Biochemist: The target is a Rap1a immunity protein domain-containing protein from Comamonas: MRAFQGTAALLVALFCGPHLHAQQITGNELYQWLSEAKSSQAGITSDGQQTNIARGYVLGVTETLVSSKIICIPDGITRDQILDIMPMMLHAQPQLRHLNANRLVASALHDVFPCKPK

The starting nanobody, numbered sequentially, is: QVQLVESGGGLVQAGGSLRLSCTASGRTSDLVAMAWFRQAPGKERDRVSAIWFKYGLTWYHDSVKGRFTISRDNAKNTVYLQMNSLKPEDTAVYYCAAAEGNGGSSPEDYDYWGQGTQVTVSS

The predicted pose of the binder on its target:
């Protein structure tokens, strides 16, 4: 009978996987994937998947900002209006497109929907 | 302090048009949104339309979509409400409101108010 008990239990701690994947979206990708010129009219299947990922990204950051009380979104503002802010800002300020997308989303939404000062 | 002055109200026949104006003066640099509210006799004050300044987002109550247009002249700190195809149910006192915060649907979300201007639509 084989006695391989001890060694298998010790492998759990070794899986510090790569953490590099989440930080690489910039304003360039957001602008391309969210722009009306690049929406469903192009008929591009891989762009459609990336467009949906970019939409989820913006809305996810938005929810975090709302729950942290960094921004205050009034009743009646739709998800599509929130999503439209990003290509409008990035169109107006192309010099910022190289910056990280999460910072750009936070800055743009805070400019539109600041909470009341105390 | 911010002061809001409305103008442009009046009497008009059904199907007609009016343009309301609201000019903000004073320390306006912290304003982020303006809205039009209306109050008919015996009713609550309801938001009709709103505009958020930074990217010009607009909102319209369903009862006025396609007939009313909100716009802003940044240089004059003035917001307009173009009211077309007016109906008798549009008869109300129209109030301009302004917010330093998010500018929600409730009157409590607005920091400054005008005196109101009467709009009367006769059939």
């Amino acid at each position: 009978m084989r006695a391989f008990q001890g060694t298998a239990a010790l492998l759990v701690a070794l899986f510090c996987g790569p953490h590099l994947h989440a930080q690489q979206i910039t304003g360039n990708e957001l602008y391309q994937w969210l722009s009306e010129a690049k929406s469903s009219q192009a008929g591009i299947t891989s762009d459609g998947q990336q467009t949906n990922i970019a939409r989820g990204y913006v809305l996810g950051v938005t929810e975090t900002l709302v729950s942290s009380k960094i921004i205050c979104i009034p009743d009646g503002i739709t998800r599509d209006q929130i999503l439209d802010i990003m290509p409008m800002m990035l169109h107006a300020q192309p010099q910022l497109r190289h910056l990280n997308a999460n910072r750009l989303v936070a800055s743009a939404l805070h400019d539109v929907f600041p909470c009341k000062p105390k | 302090q911010v002061q809001l002055v409305e103008s442009g109200g009046g009497l008009v026949q059904a199907g007609g048009s009016l343009r309301l104006s609201c000019t903000a003066s004073g320390r306006t640099s912290d304003l982020v949104a303006m809205a039009w509210f209306r109050q008919a006799p015996g009713k609550e004050r309801d938001r009709v339309s709103a505009i958020w300044f930074k990217y010009g987002l607009t909102w319209y109550h369903d009862s006025v979509k396609g007939r009313f247009t909100i716009s802003r002249d940044n240089a004059k700190n003035t917001v307009y409400l173009q009211m077309n195809s007016l109906k008798p149910e549009d008869t109300a006192v129209y109030y301009c409101a302004a917010a330093e915060g998010n500018g929600g649907s409730s009157p409590e979300d607005y920091d400054y108010w005008g005196q109101g201007t009467q709009v009367t639509v006769s059939s």

Structural biologist: Every structure and outcome here comes from computation, not from measurement.

Biochemist: Is the nanobody's L57F/G101A/D111S mutant predicted to lose affinity?

Structural biologist: Yes, it is. In CDR2, Leu57 touches the target's Ile85 and Phe113, whereas Phe57 meets Gln81, Ile85 and Met88. In CDR3, Ala101 sits more snugly than glycine against target residues 114–116. But Ser111 gives up the salt bridge from the binder's Asp111 to the target's Lys116, which may outweigh the added packing.

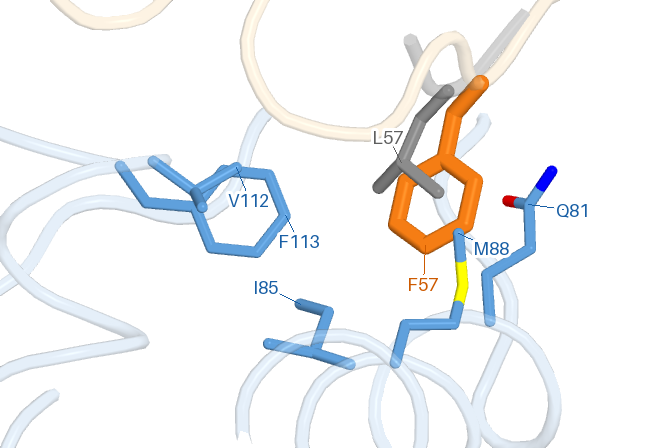
L57F beside the target's Gln81, Ile85, Met88 and Phe113, with the old side chain gray, the new one orange and target residues blue. Dashes in these pictures mark polar contacts in a single prediction; a bond that most other predictions lack is treated as absent in the text.

Biochemist: Does Y55T/G103S leave predicted binding intact?

Structural biologist: No, it impairs it badly, and the mutant cannot be placed reliably. Tyr55 in CDR2 covers a hydrophobic patch of the target's Ile85, Met88, Met89 and Val112, while Gly103 in CDR3 only grazes Pro74. Threonine is probably too small to cover that patch.

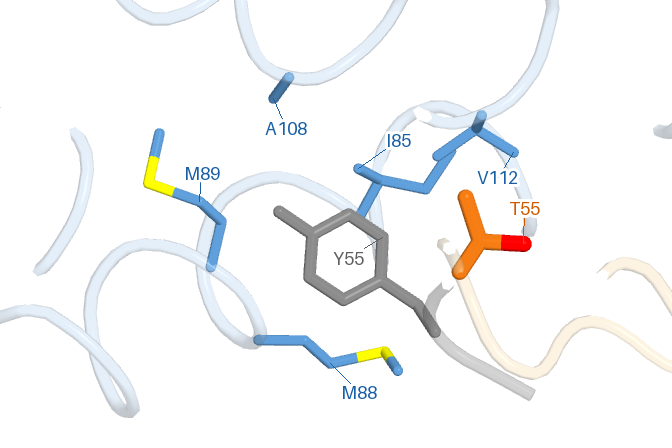
Y55T laid onto the baseline pose, near the target's Ile85, Met88, Met89 and Val112.

Biochemist: Does D109W/D111L make a weaker binder in the model?

Structural biologist: Yes, much weaker, with no trustworthy pose. Both CDR3 aspartates hold the target's Lys116, Asp109 through a backbone hydrogen bond and Asp111 through its salt bridge. Hydrophobic replacements remove two negative charges that likely suit that lysine.

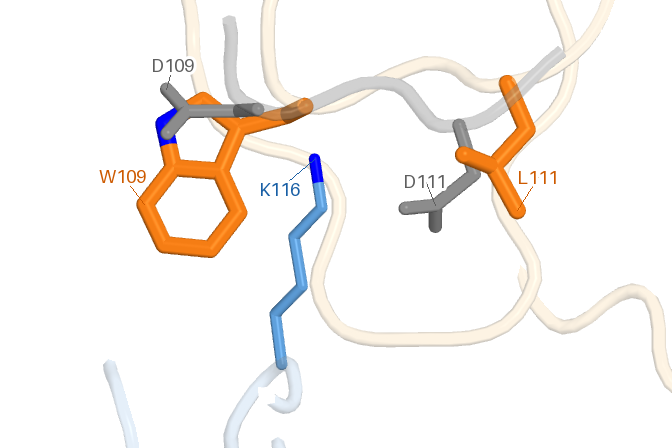
D109W/D111L beside the target's Lys116.

Biochemist: Is K54R/D111V expected to lose affinity?

Structural biologist: Yes, a great deal, and its docking is uncertain. Lys54 in CDR2 lies against Val112 and the target's own Asp111. Arginine keeps the charge but has a broader tip, and valine cannot pair with the target's Lys116. Either could be responsible.

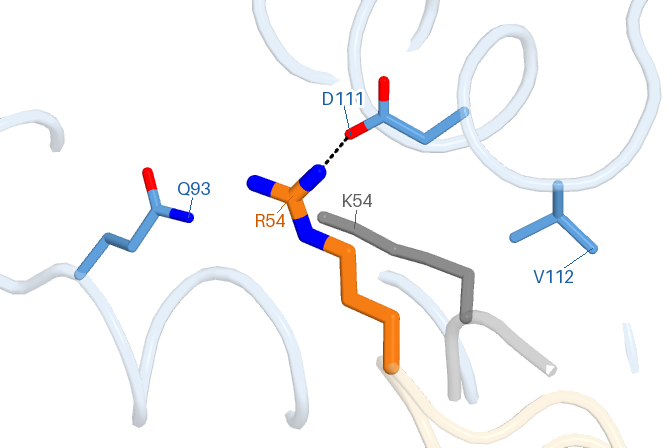
K54R near the target's Gln93, Asp111 and Val112.

Biochemist: Does modelled binding survive T58N/G101W?

Structural biologist: Yes, essentially untouched, so the baseline stays. Position 58 in CDR2 keeps its hydrogen bond to the target's Gln81, which uses the binder's backbone. Trp101 spreads over target residues 114–117, but the binder's Asp109 loses its bond to Lys116. Gain and loss may cancel.

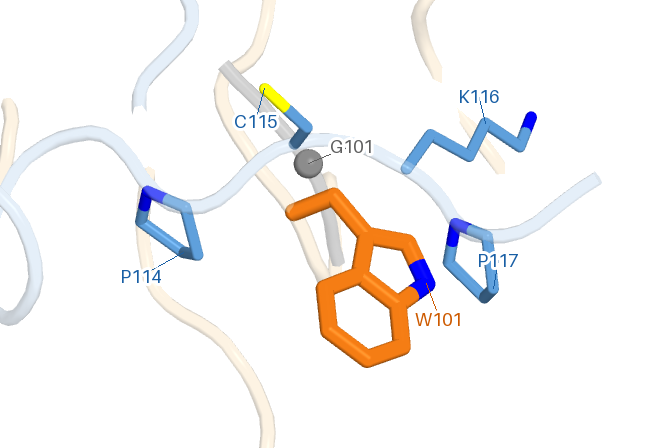
G101W with the target's Pro114, Cys115, Lys116 and Pro117.

Biochemist: Is K54R/D111L a weaker binder by prediction?

Structural biologist: Yes, far weaker, with no convincing placement. Leucine, like valine, cannot form the salt bridge to the target's Lys116. Arg54 comes along again, so the effects remain entangled.

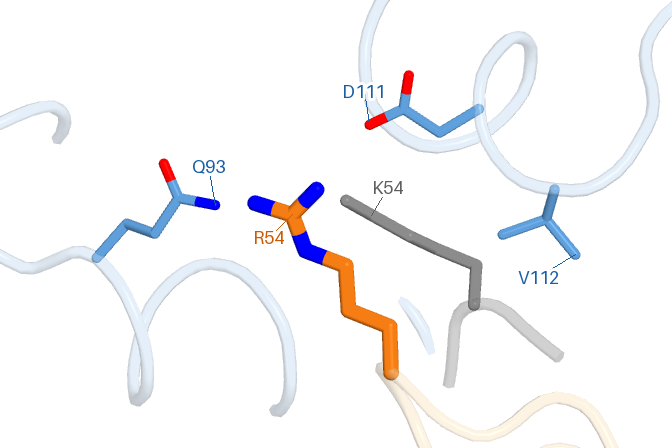
K54R with the target's Gln93, Asp111 and Val112.

Biochemist: Does K54R/Y55M/S105R lose computed affinity?

Structural biologist: Yes, heavily, and the complex is poorly defined. The binder's Asp111 is retained, but flexible methionine replaces the ring on the target's hydrophobic patch, and bulky arginines replace Lys54 and CDR3's Ser105, which rests against the target's Asp75. Opposite charges evidently don't guarantee a fit.

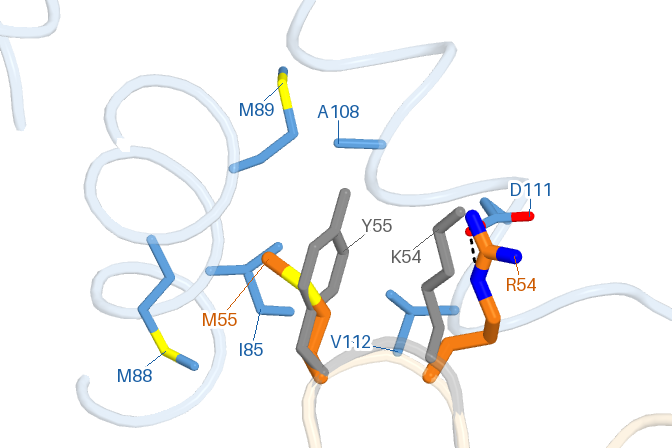
Y55M/K54R near the target's Ile85, Met88, Met89, Asp111 and Val112.

Biochemist: Is binding expected to stay intact with K54N/S105D?

Structural biologist: No, it is severely impaired, and no dependable pose emerges. Asn54 removes a positive charge beside the target's Asp111, while Asp105 adds a negative one beside its Asp75. Both plausibly suit those acidic spots poorly.

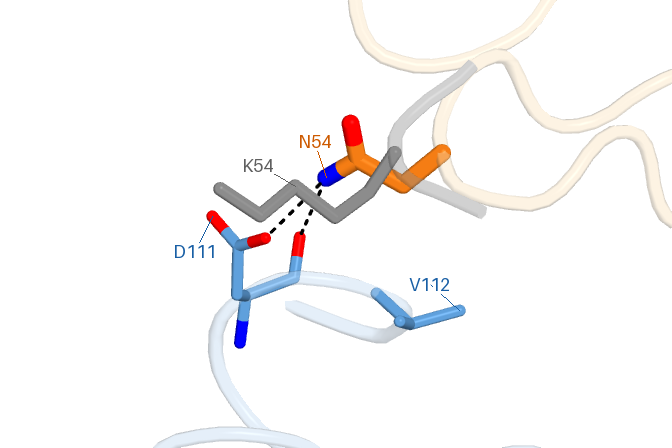
K54N beside the target's Asp111 and Val112.

Biochemist: Does Y55F/L57I weaken predicted binding?

Structural biologist: No, it strengthens it, and this becomes the baseline. Phe55 covers the same patch as tyrosine, and shedding the hydroxyl may suit those nonpolar surroundings. Ile57 keeps the target's Ile85 but leaves Phe113, and the binder's Asn102 slips off Pro74, so extra contacts don't explain the gain.

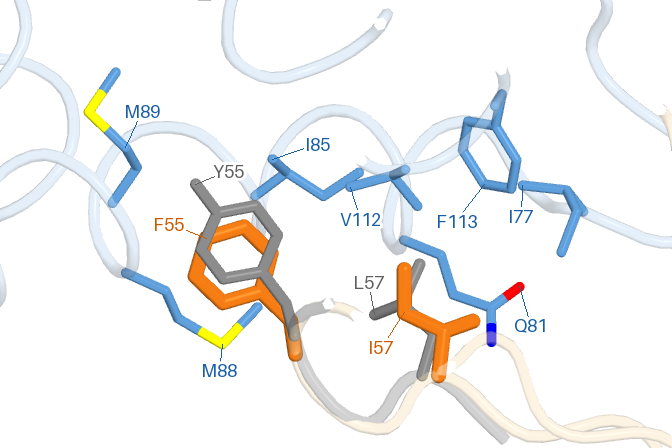
Y55F/L57I with the target's Ile85, Met88, Met89, Val112 and Phe113.

Biochemist: Is N102D/D111Q predicted to lose affinity?

Structural biologist: Yes, substantially. Asp102 in CDR3 preserves asparagine's contact with the target's Cys72 and backbone bond with Pro114, and adds a bond to Lys116's backbone. But Gln111 merely brushes Lys116, the binder's Asp109 lets go of it, and Lys54 leaves the target's Asp111. The new bond apparently cannot make up for these losses.

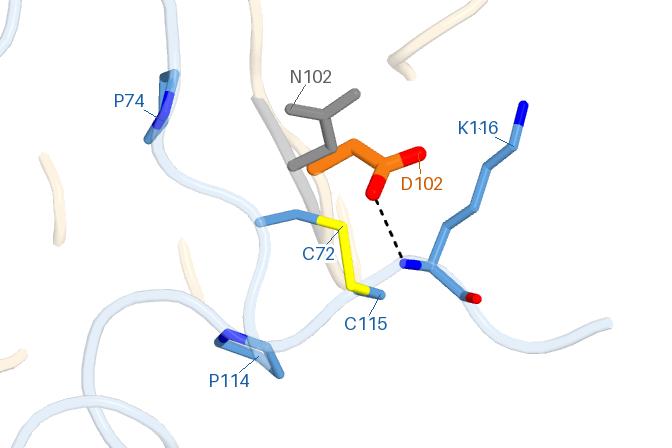
N102D near the target's Cys72, Pro114 and Lys116.

Biochemist: Does G103F/G104Y/Y110T leave modelled binding intact?

Structural biologist: No, it suffers greatly, and the pose becomes unreliable. The two CDR3 glycines only skim the target's Pro74, and Tyr110 skims Lys116, so the contacts explain little. Adjacent rings might crowd the loop, or losing Tyr110 might change its shape.

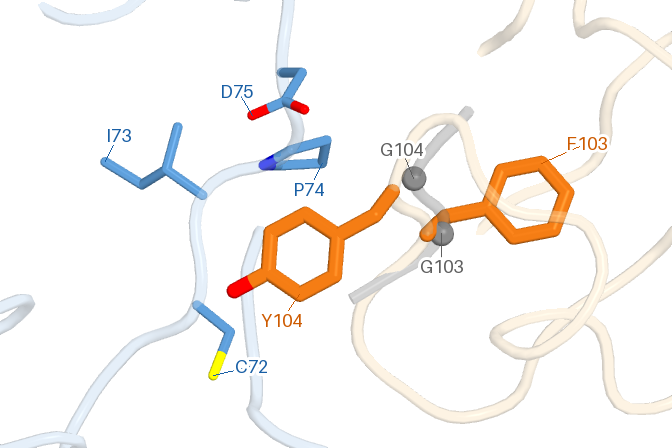
G104Y/G103F near the target's Cys72, Ile73, Pro74 and Asp75.

Biochemist: Should we expect a weaker binder from G104Y/S105G/P107E?

Structural biologist: No, a stronger one is predicted, and all three swaps carry forward. Tyr104 makes a backbone-to-backbone hydrogen bond with the target's Asp75, Gly105 gives up serine's bond to that residue, and position 107 stays out of steady contact. The binder's Trp52 gains Val112, and its Asn102 gains Pro74 and Phe113. Perhaps moving the flexible glycine lets CDR3 settle more closely. Tyr104 itself is clearly tolerable in this setting.

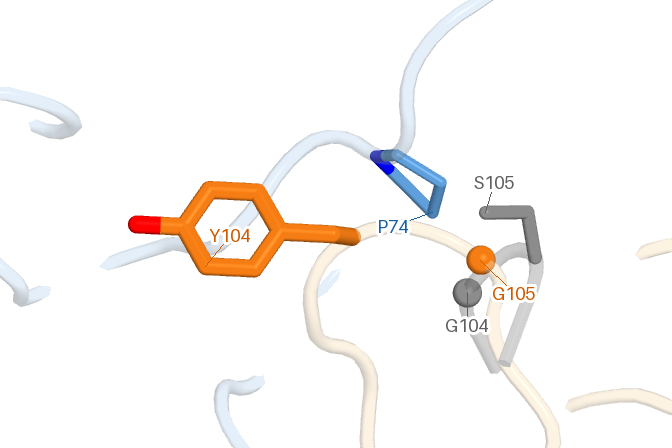
G104Y/S105G near the target's Pro74, with the old binder laid onto the new pose.

Biochemist: Does F53K/G103S lose affinity in the model?

Structural biologist: No, it gains affinity and becomes the baseline. The contacts don't show why: position 53 in CDR2 has no lasting partner either way, Ser103 grazes the same target residues as glycine, and the binder's Lys54 loses Val112. Ser103 being acceptable here does suggest that Thr55 drove the Y55T/G103S loss, though the background differs.

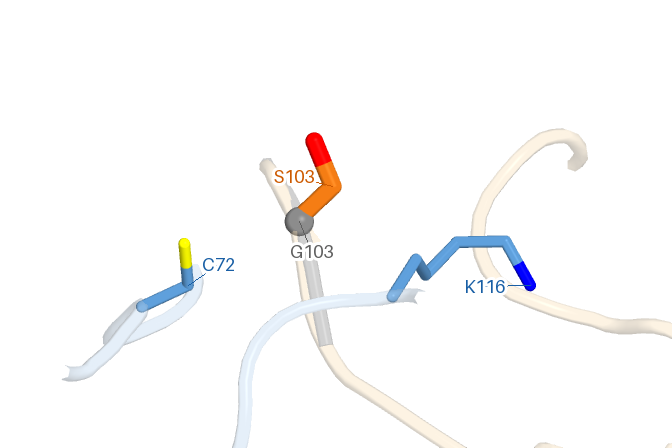
G103S near the target's Cys72 and Lys116.

Biochemist: Does predicted binding hold up under N102L/S103I?

Structural biologist: No, it falls sharply, with no credible docking. In the baseline, Asn102 nestles against the target's Cys72, Pro74 and Phe113 and hydrogen-bonds to the backbone of Val112, Pro114 and Lys116. Leucine cannot supply the side-chain bonds, and isoleucine may crowd a spot where serine makes only light contact.

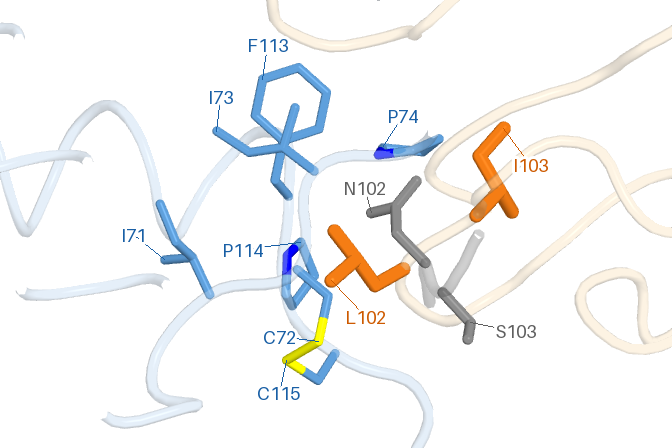
N102L/S103I laid onto the baseline pose, near the target's Cys72, Pro74, Phe113 and Pro114.

Biochemist: Is E100R/N102H/D111N computed to be a weaker binder?

Structural biologist: Yes, much weaker, and its position is uncertain. Arg100 reverses a CDR3 charge at the edge of the target's Pro114, histidine may fit asparagine's niche poorly, and neutral Asn111 forfeits the salt bridge to Lys116. Their effects cannot be separated.

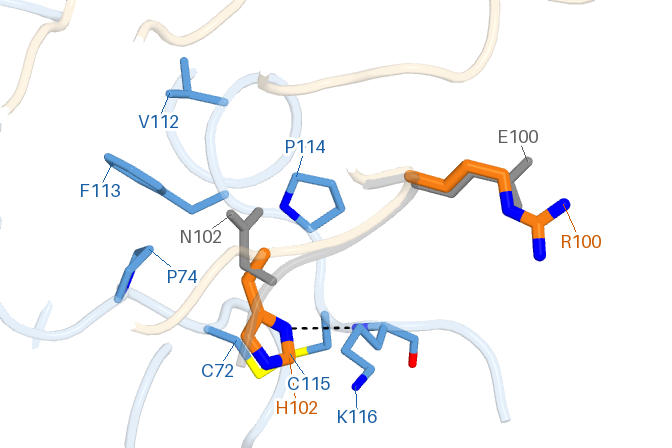
N102H/E100R near the target's Cys72, Val112, Pro114 and Lys116.

Biochemist: Is K54N/F55Y/N102A expected to lose affinity?

Structural biologist: Yes, by a wide margin. Lys54's salt bridge to the target's Asp111 becomes a neutral hydrogen bond, while Tyr55 covers the usual patch. Ala102 retains only the Cys72 contact and the backbone bond with Pro114, and the binder's Tyr104 loses its bond with Asp75. The missing polar interactions are the likeliest cause.

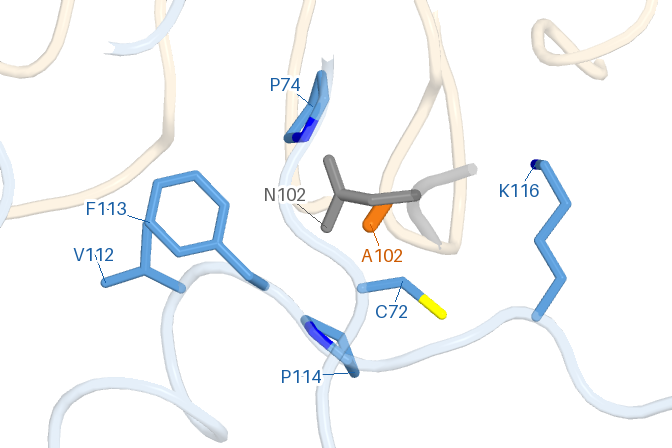
N102A with the target's Cys72, Pro74, Val112, Phe113, Pro114 and Lys116.

Biochemist: Which design comes out best overall?

Structural biologist: The one carrying F53K/Y55F/L57I/G103S/G104Y/S105G/P107E, with a confident modelled interface and far better predicted binding than the start: QVQLVESGGGLVQAGGSLRLSCTASGRTSDLVAMAWFRQAPGKERDRVSAIWKKFGITWYHDSVKGRFTISRDNAKNTVYLQMNSLKPEDTAVYYCAAAEGNSYGSEEDYDYWGQGTQVTVSS

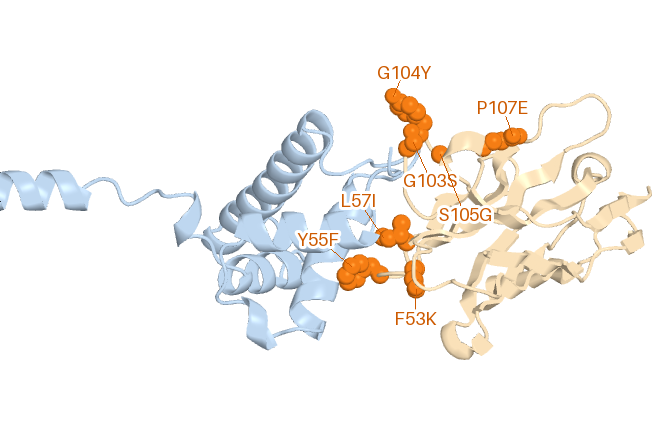
The final complex, with the target pale blue, the binder pale orange and side chains differing from the start as orange spheres.

Biochemist: What does this target want from a binder?

Structural biologist: In CDR2, the predictions favor an aromatic ring at 55, here phenylalanine, over the target's helical Ile85, Met88, Met89 and Val112, with aliphatic Ile57 alongside. They favor Lys54 opposite the target's Asp111. In CDR3, they favor the small amide of Asn102 against the backbone of target residues 112–116, and the binder's Asp111 paired with Lys116.

Backbone bonds from the binder's Thr58, Tyr104 and Asp109 reach the target's Gln81, Asp75 and Lys116, respectively. The binder's Val32, Trp52 and Trp59 add packing, though their alternatives are untested.

Every mutant that replaces the binder's Lys54, Asn102 or Asp111, or removes the ring at 55, is predicted to bind worse, as are those with a bulky residue at 103 or a charge at 105. These swaps always come with others, so individual blame is an inference, but they are the ones the predictions suggest avoiding.